Changing a nanobody's side chains against the sensory rhodopsin transducer

Our target is the sensory rhodopsin transducer from Thermaceae: MAETSTKSGAQTWFVPDGYLPARGPEGTYVGHDCVCLLNTTSQEARIWLDIYFEDQDPVEGLEVRLLPKRCLHLRMDKPEMLGGFEMPREVPYALRVRSSVPIVVQYSRLDVTQANMAFLSVMGFPQDEG

Our starting binder is this nanobody, numbered sequentially along its chain: QVQLQESGGGLVQPGGSLRLSCAASGSTITSYYMGWYRQDPGKGRELVALIYPQGSITYAGSVKGRFTISRDNAKNTVYLEMSSLKPEDTAVYYCNAELFSRFGPDIDFWGQGTQVTVSS

Predicted starting complex, target first:
């Protein structure tokens, strides 16, 4: 019996509601958001982040490499994970994530500005290939 | 506690090569993001290369194609192979080990640095 061929993910994803929260009070936890990437293929994924802002031109083409059959959790508050780009805190942004192979994208945010903290996690929106 | 000791720095002519080593002790580095940074006097530290726990690598644009970071988990050591060195590569080079978690502290450790000087 032949299995139906299915694509595992997409090569373009969108996260319209990006926001790097304030660091929060001094303590164990640090406010941050994260782009989670999954490469289930047998090829290295070349991945480009395009960052869009409300009132300035985008920052495009921040490159990340993700080995075959691996995941990667990009801390958006860590410039070293973004090729040296420092994501401004408390500034709304959106992401387009492009990849040389199909991947799966998830976004999460940890806000520790209040003692009871808030965490959200959402799947990115994949571009339909029609 | 992770302790990091860099070695391999020195004086080299333009176009030359050096190999930096970062030996880690106190804990294994397999789960750490290991990086090389460099610093000119009066400036902040700039990322040179980062190797992720899963093996992915990021390079600063200014060193791409000339530098190679690698990890030897059996020796608990990270390397930076530097080739085609330029005078602007002159800096103190620091090894860094970072551990991130979703619901715990950010943890990082730094070595003491090793001087690289590229001069004719």
């Amino acid at each position: 019996m032949a299995e139906t061929s299915t694509k595992s993910g997409a090569q373009t994803w969108f996260v319209p509601d990006g926001y790097l929260p304030a660091r929060g009070p001094e303590g164990t936890y640090v406010g941050h958001d994260c782009v989670c990437l999954l490469n289930t293929t047998s090829q290295e994924a070349r991945i480009w982040l395009d960052i869009y802002f409300e009132d300035q031109d985008p920052v495009e083409g921040l490159e990340v490499r993700l080995l075959p059959k691996r995941c990667l959790h990009l801390r958006m508050d860590k410039p070293e994970m973004l090729g040296g780009f420092e994501m401004p805190r408390e500034v709304p942004y959106a992401l387009r994530v492009r990849s040389s192979v199909p991947i799966v994208v998830q976004y999460s945010r940890l806000d520790v500005t209040q003692a009871n903290m808030a965490f959200l996690s959402v799947m990115g929106f994949p571009q339909d290939e029609g | 506690q992770v302790q990091l000791q860099e070695s391999g720095g020195g004086l080299v002519q333009p176009g030359g090569s050096l190999r930096l080593s970062c030996a880690a002790s106190g804990s294994t580095i397999t789960s750490y993001y290991m990086g090389w940074y460099r610093q000119d006097p009066g400036k902040g530290r700039e990322l040179v290369a980062l190797i992720y726990p899963q093996g992915s690598i990021t390079y600063a644009g200014s060193v791409k194609g000339r530098f190679t970071i690698s990890r030897d988990n059996a020796k608990n050591t990270v390397y930076l192979e530097m080739s085609s060195l330029k005078p602007e590569d002159t800096a103190v080079y620091y090894c860094n080990a970072e551990l991130f978690s979703r619901f715990g502290p950010d943890i990082d450790f730094w070595g003491q640095g090793t001087q690289v000087t590229v001069s004719s």

Every structure and every shift in binding here comes from computer prediction, with nothing measured at the bench.

We begin with Tyr33 to Arg in the binder's CDR1, where the tyrosine rests against the target's Met81. The change is predicted to render the binder far less potent at binding. No reliable bound arrangement emerges, so we have no new contacts to inspect, but a charge is plausibly a poor neighbor for a greasy methionine. The starting sequence remains our working design.

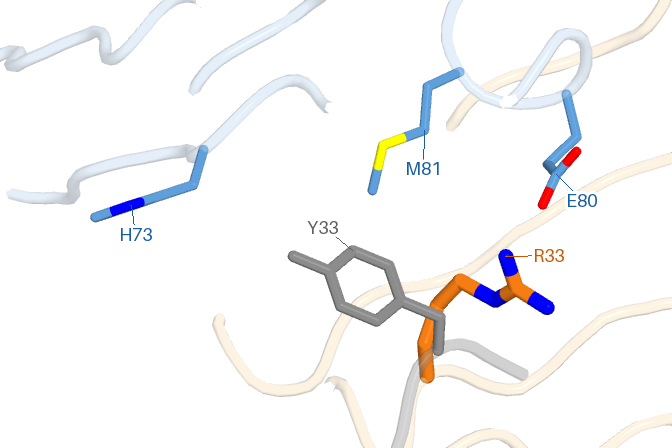
Tyr33 to Arg near the target's His73, Glu80 and Met81, with the old side chain gray, the new one orange and target residues blue. Each close-up shows one of several predicted models, with close polar atoms joined by dashes; the description keeps to bonds found in a majority of the models.

The next variant pairs Leu50 to Phe in CDR2 with Asp106 to Ser in CDR3. The leucine touches the target's Glu80, while the aspartate forms salt bridges with its Arg75 and Lys78 but lies close to its Asp77. Evaluated for predicted binding, the pair is strongly favorable. Phe50 reaches the target's Met81 as well as Glu80, and Ser106 hydrogen bonds to Lys78. The binder's Leu47 also settles against target Gly83 and Gly84. Fuller packing and relief of charge repulsion may both contribute, and both changes enter the working design.

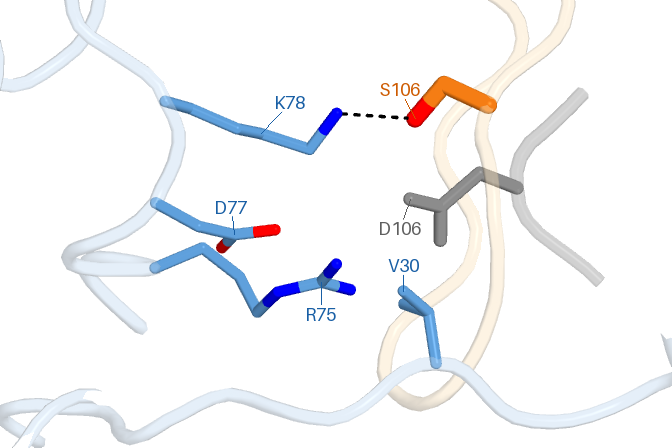
Asp106 to Ser beside the target's Arg75, Asp77 and Lys78.

Now take Phe103 to Met in CDR3. The ring lies among the target's Tyr29, His32, Leu110 and Phe119, and the backbone bonds to its Val30. The computed verdict is a loss. Methionine keeps most of this but no longer touches Leu110, suggesting that a flexible chain covers this largely aromatic patch less fully than a ring does. We keep Phe103.

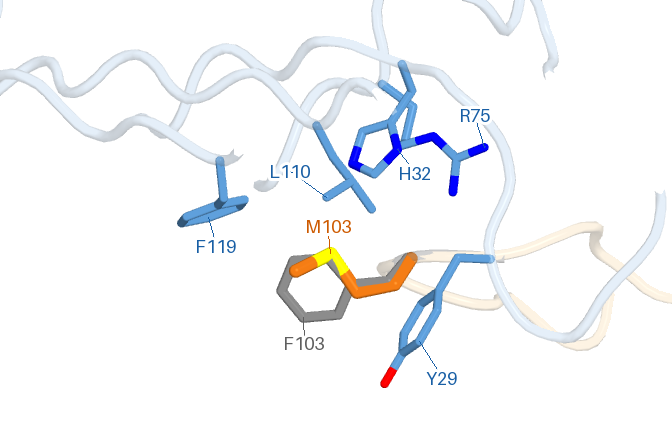
Phe103 to Met among the target's Tyr29, His32, Leu110 and Phe119.

Tyr33 to Phe comes together with Glu98 to Arg in CDR3. Tyr33 touches the target's Met81, and Glu98 makes a salt bridge with target Lys78, close to target Glu80. After these changes, the binder is expected to show a large loss in affinity relative to the working design. Its placement on the target becomes uncertain. Arginine might repel Lys78, but we cannot separate that from the missing tyrosine hydroxyl. Neither change is kept.

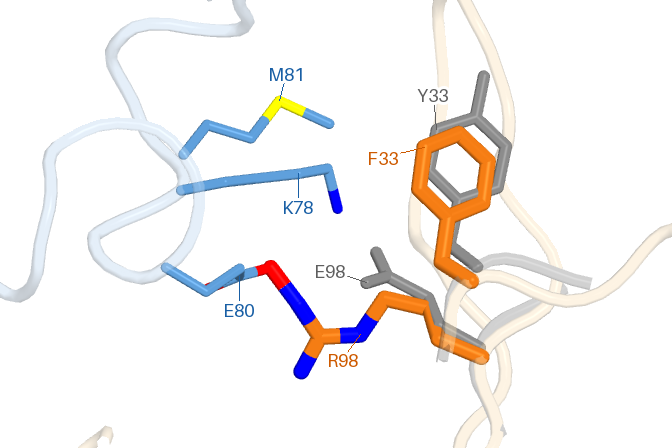
Glu98 to Arg and Tyr33 to Phe with the target's Lys78, Glu80 and Met81.

Consider Gln54 to Asp in CDR2, with Phe103 to Tyr. The glutamine leans on the target's Arg70 and bonds to the backbone of its Cys71, while Phe103 occupies the aromatic patch. By prediction, the pair may render the binder less potent than the working design. Tyr103 preserves the old contacts, whereas Asp54 shifts to target Leu67, and the binder's Ser56 lets go of target Arg65 and Leu72. The disturbance in CDR2 is a possible cause, though the added hydroxyl could also cost something. We leave both behind.

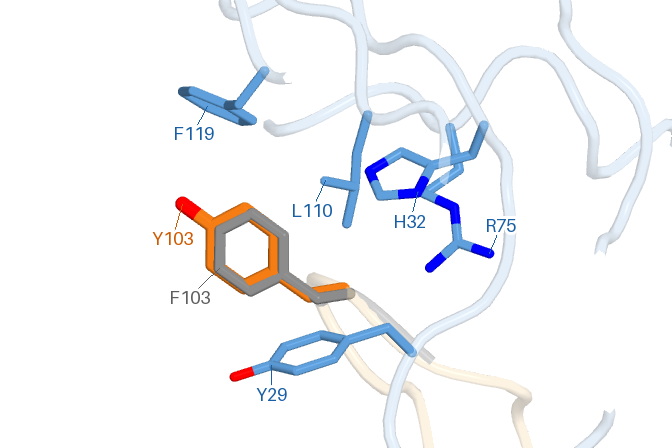
Phe103 to Tyr among the target's Tyr29, His32, Leu110 and Phe119.

Another variant combines Ile57 to Glu in CDR2 with Arg102 to Tyr in CDR3. Ile57 pairs backbone to backbone with the target's Arg65. Arg102 hydrogen bonds to the target's His32 and Ser108, touches its Cys34 and His73, and holds its Arg75 through the backbone. Carrying both changes, the binder forms a modelled interaction far weaker than the working design's. Glu57 loses the backbone pairing, and Tyr102 gives up Ser108 and Cys34. Either could account for the result, and both are dropped.

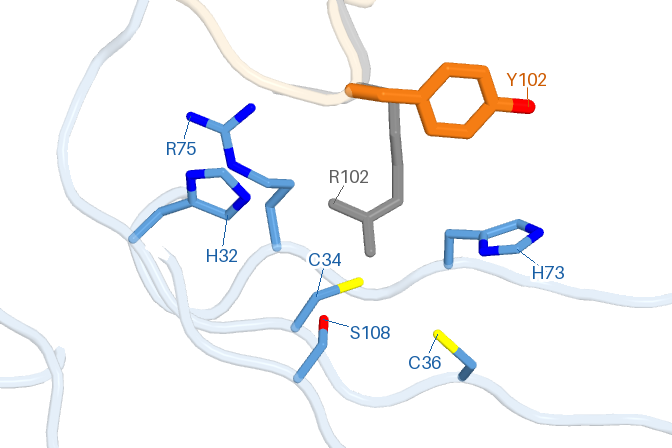
Arg102 to Tyr near the target's His32, Cys34, His73, Arg75 and Ser108.

Phe100 to Val replaces a CDR3 ring that spans the target's Arg75, Lys78 and Met81. This renders the binder less potent in the prediction. Valine falls short of Arg75, and the binder's Arg102 loses its contacts with target His32, Cys34 and His73. The ring probably both covers surface and helps position the loop, so it stays.

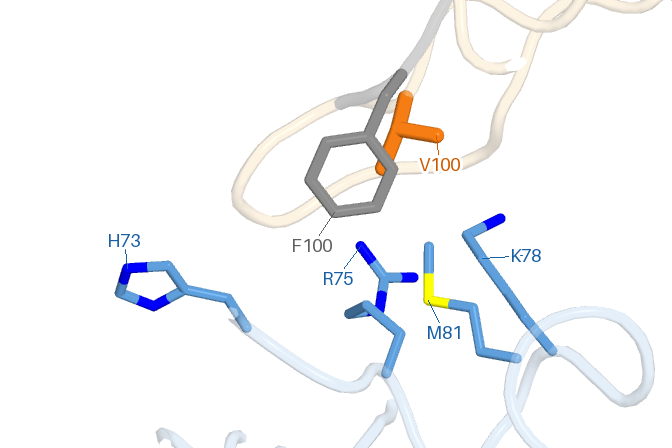
Phe100 to Val beside the target's His73, Arg75, Lys78 and Met81.

What about Arg102 to Lys, at the side chain that links the target's His32 and Ser108? The call on predicted binding is strongly unfavorable. Lysine finds a hydrogen bond to target His73 but loses Ser108 and Cys34, just as tyrosine does. Positive charge alone seems insufficient here: arginine's flat, branched tip can donate hydrogen bonds in several directions. We retain it.

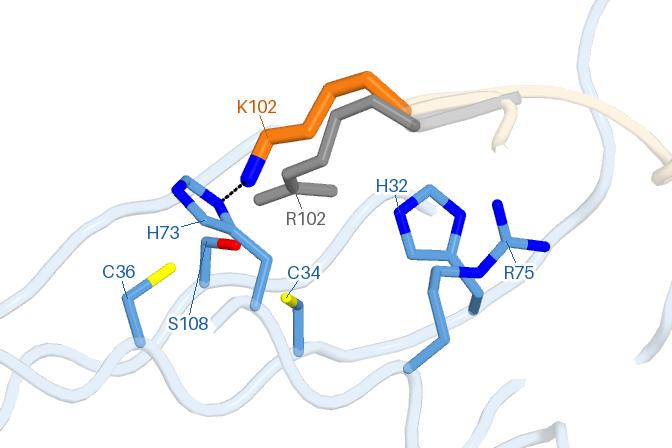
Arg102 to Lys near the target's His32, Cys34, His73 and Ser108.

Back in CDR2, we have Ser56 to Val. The serine hydrogen bonds to the target's backbone at Arg65 and Leu67, and touches its Leu72. The predicted verdict is a loss. Valine rests against Arg65 and Leu67 without bonding to them, and the binder's Leu47 and Phe50 shed some packing. A small hydroxyl apparently suits this stretch of backbone better than a branched hydrocarbon, and Ser56 stays.

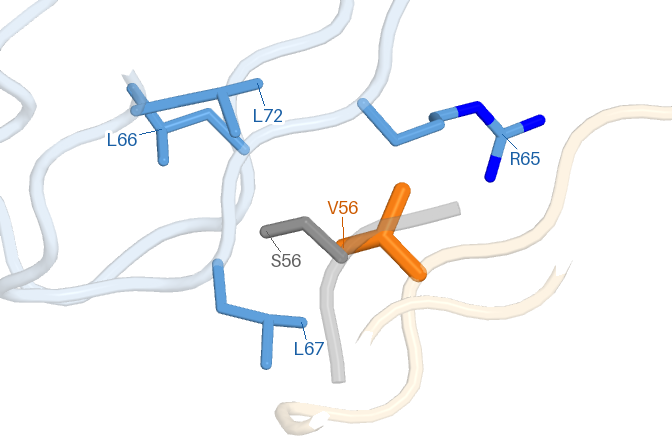
Ser56 to Val alongside the target's Arg65, Leu66, Leu67 and Leu72.

Ser101 to Thr adds a methyl group to a CDR3 residue whose backbone bonds to the target's Arg75. After this change, the binder is expected to show a gain in affinity over the working design. The bond persists, while the binder's Gln54 and Ser56 lose some packing, so the contacts do not explain the gain. Perhaps the branched side chain steadies the loop. Thr101 is carried forward.

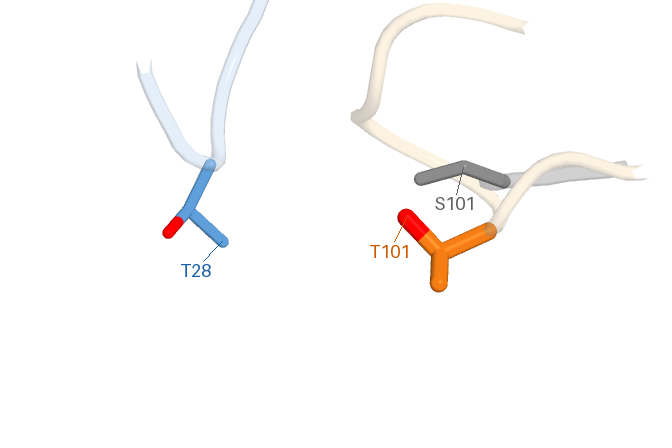
Ser101 to Thr near the target's Thr28.

Next come Tyr33 to Leu and Glu98 to Leu, at residues that meet the target's Met81 and Lys78 respectively. The prediction is that they may leave the binder far less potent than the working design. Leu33 still touches Met81 and Leu98 meets target Glu80, but the salt bridge is gone, and the binder's Phe100 slips off Lys78. The binder's Asp108 also ends up near the like-charged Glu80. Poorer charge pairing is a reasonable explanation, though losing the ring may matter too. Neither is adopted.

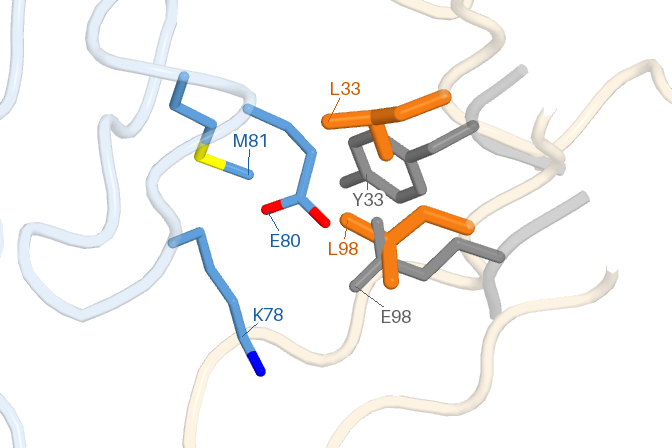
Glu98 to Leu and Tyr33 to Leu with the target's Lys78, Glu80 and Met81.

Phe50 to Tyr puts a hydroxyl on the ring lying against the target's Glu80 and Met81. Carrying it, the binder forms a computed interaction far weaker than the working design's. Tyrosine touches the same residues, so the contacts offer no clear reason. One possibility is that the hydroxyl is shut away from water without finding a partner. Phe50 remains.

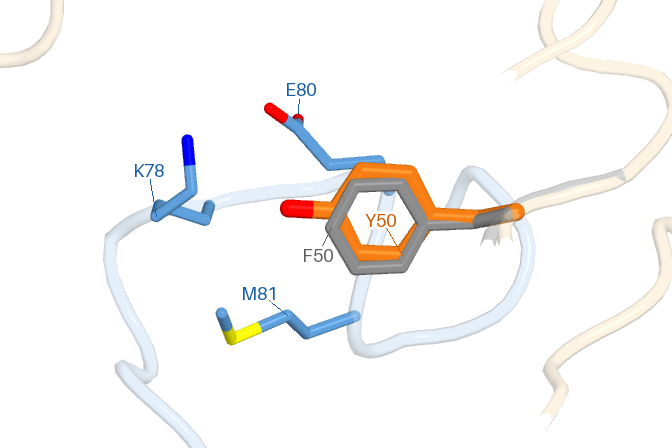
Phe50 to Tyr beside the target's Lys78, Glu80 and Met81.

Nearby in CDR2 is Tyr52 to Gly, where the ring touches the target's Leu72 and Met81. This is predicted to render the binder far less potent. Glycine makes no lasting contact, and the binder's Ser56 loses its bond to target Leu67. Removing the ring probably leaves a hydrophobic surface uncovered and loosens the loop. The working design is unchanged.

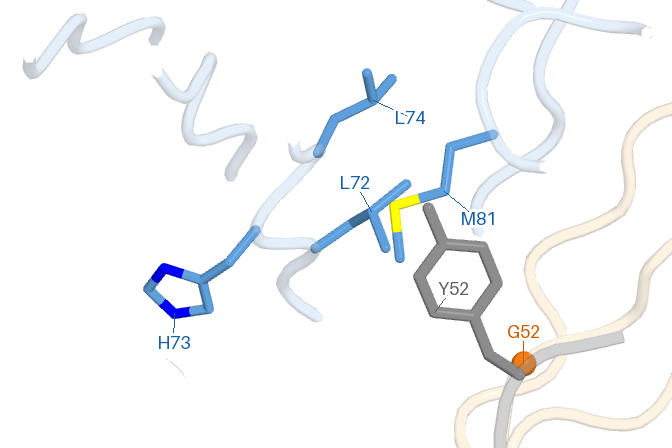
Tyr52 to Gly facing the target's Leu72, His73, Leu74 and Met81.

Phe50 to Leu restores the starting residue where the ring meets the target's Glu80 and Met81. Evaluated for modelled binding, the change is strongly unfavorable. Leucine reaches only Glu80, and the binder's Gln54 and Ser56 lose bonds to the target's backbone. This isolates position 50 and supports a real contribution from the phenylalanine, which we keep. Given the tyrosine result, the site seems to prefer a large ring with a nonpolar tip.

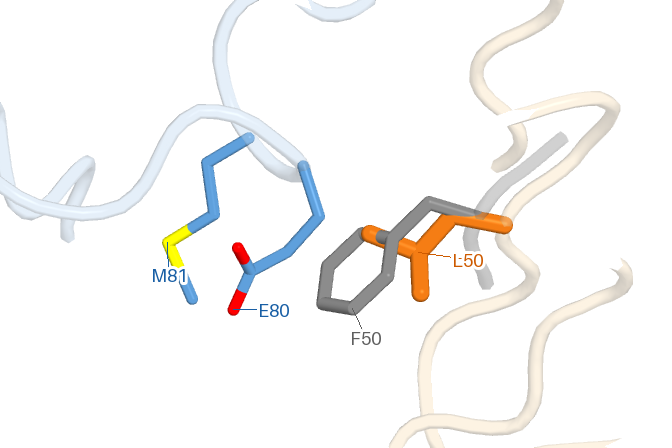
Phe50 to Leu beside the target's Glu80 and Met81.

Now we pair Tyr52 to Phe with Ile57 to Met. The tyrosine covers the target's Leu72 and Met81, and the isoleucine shares a backbone bond with its Arg65. The computed verdict is a gain. Phe52 adds target Leu74 to its contacts, and Met57 lies along Arg65 while keeping the bond. The binder's Thr58 also engages target Val64 and the backbone of Glu80. Closer nonpolar packing is the likely benefit, though we cannot assign it to either change alone. Both join the working design.

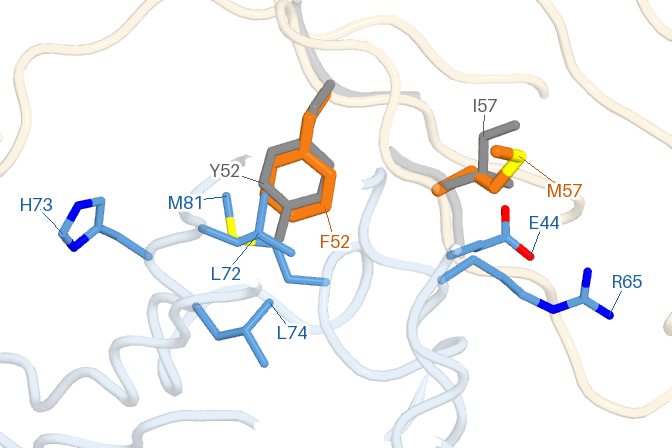
Tyr52 to Phe and Ile57 to Met with the target's Arg65, Leu72, Leu74 and Met81.

Glu98 to Leu and Ser106 to Thr alter the CDR3 residues that hold the target's Lys78 by a salt bridge and a hydrogen bond. After these changes, the binder is expected to show a large loss in affinity. Thr106 keeps its bond and adds packing on Lys78, but Leu98 only grazes target Glu80, and the binder's Phe100 again leaves Lys78. Suspicion falls on the missing salt bridge, although Glu98 is never changed alone. We discard both.

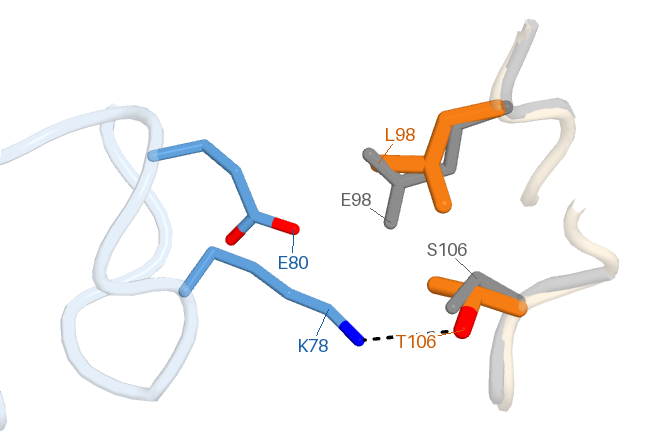
Glu98 to Leu and Ser106 to Thr near the target's Lys78 and Glu80.

Ser56 to Ala comes with Thr101 to Ser. Ser56 bonds to the target's backbone at Arg65 and Leu67 and touches its Leu66 and Leu72, while Thr101 now just brushes its Thr28 and Arg75. As modelled, the pair may render the binder less potent than the working design. Alanine keeps the packing but loses the hydrogen bonds, and Ser101 makes a backbone bond to Arg75. Earlier variants favor both Ser56 and Thr101, so each change may share the cost. Neither is kept.

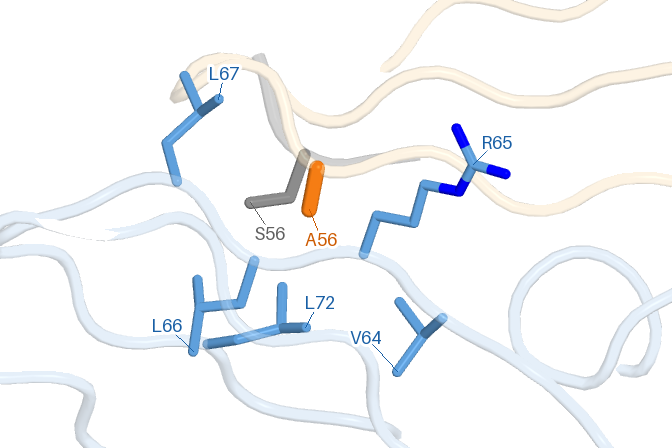
Ser56 to Ala alongside the target's Arg65, Leu66, Leu67 and Leu72.

The best design overall therefore carries Leu50 to Phe, Tyr52 to Phe, Ile57 to Met, Ser101 to Thr and Asp106 to Ser. It has a confidently modelled interface and is predicted to bind far better than the starting nanobody.

Its sequence is: QVQLQESGGGLVQPGGSLRLSCAASGSTITSYYMGWYRQDPGKGRELVAFIFPQGSMTYAGSVKGRFTISRDNAKNTVYLEMSSLKPEDTAVYYCNAELFTRFGPSIDFWGQGTQVTVSS

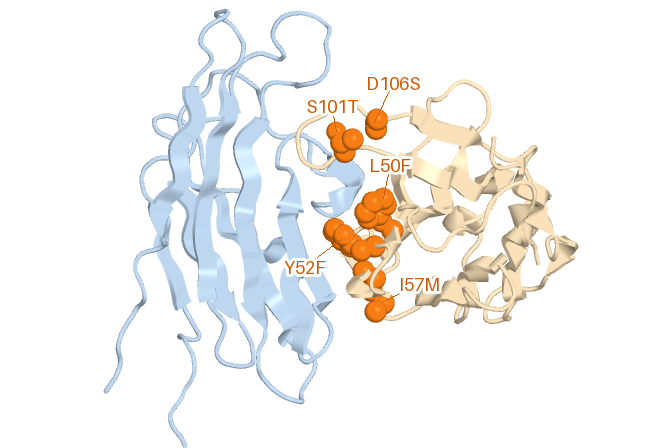
The whole final complex, with the target pale blue, the binder pale orange and side chains that differ from the start as orange spheres.

So what does this target want? The predictions favor a cluster of rings around its Met81 and nearby Leu72 and Leu74, supplied by the binder's Tyr33, Phe50, Phe52 and Phe100. Along the target's backbone from Arg65 to Leu67, they favor a small hydrogen bonding serine at binder position 56 and, more tentatively, a nonpolar residue at 57. In CDR3 they favor threonine at 101, arginine at 102 reaching toward target His32 and Cys34, and phenylalanine at 103 for the aromatic patch. The target's Lys78 appears best served by the binder's Glu98 and a neutral Ser106, though that evidence comes from paired changes.

The predictions argue against shrinking the binder's rings, adding a hydroxyl at 50, putting a positive charge at 33 or removing the acid at 98. They also caution against trusting chemical resemblance, since even lysine cannot stand in for arginine at 102.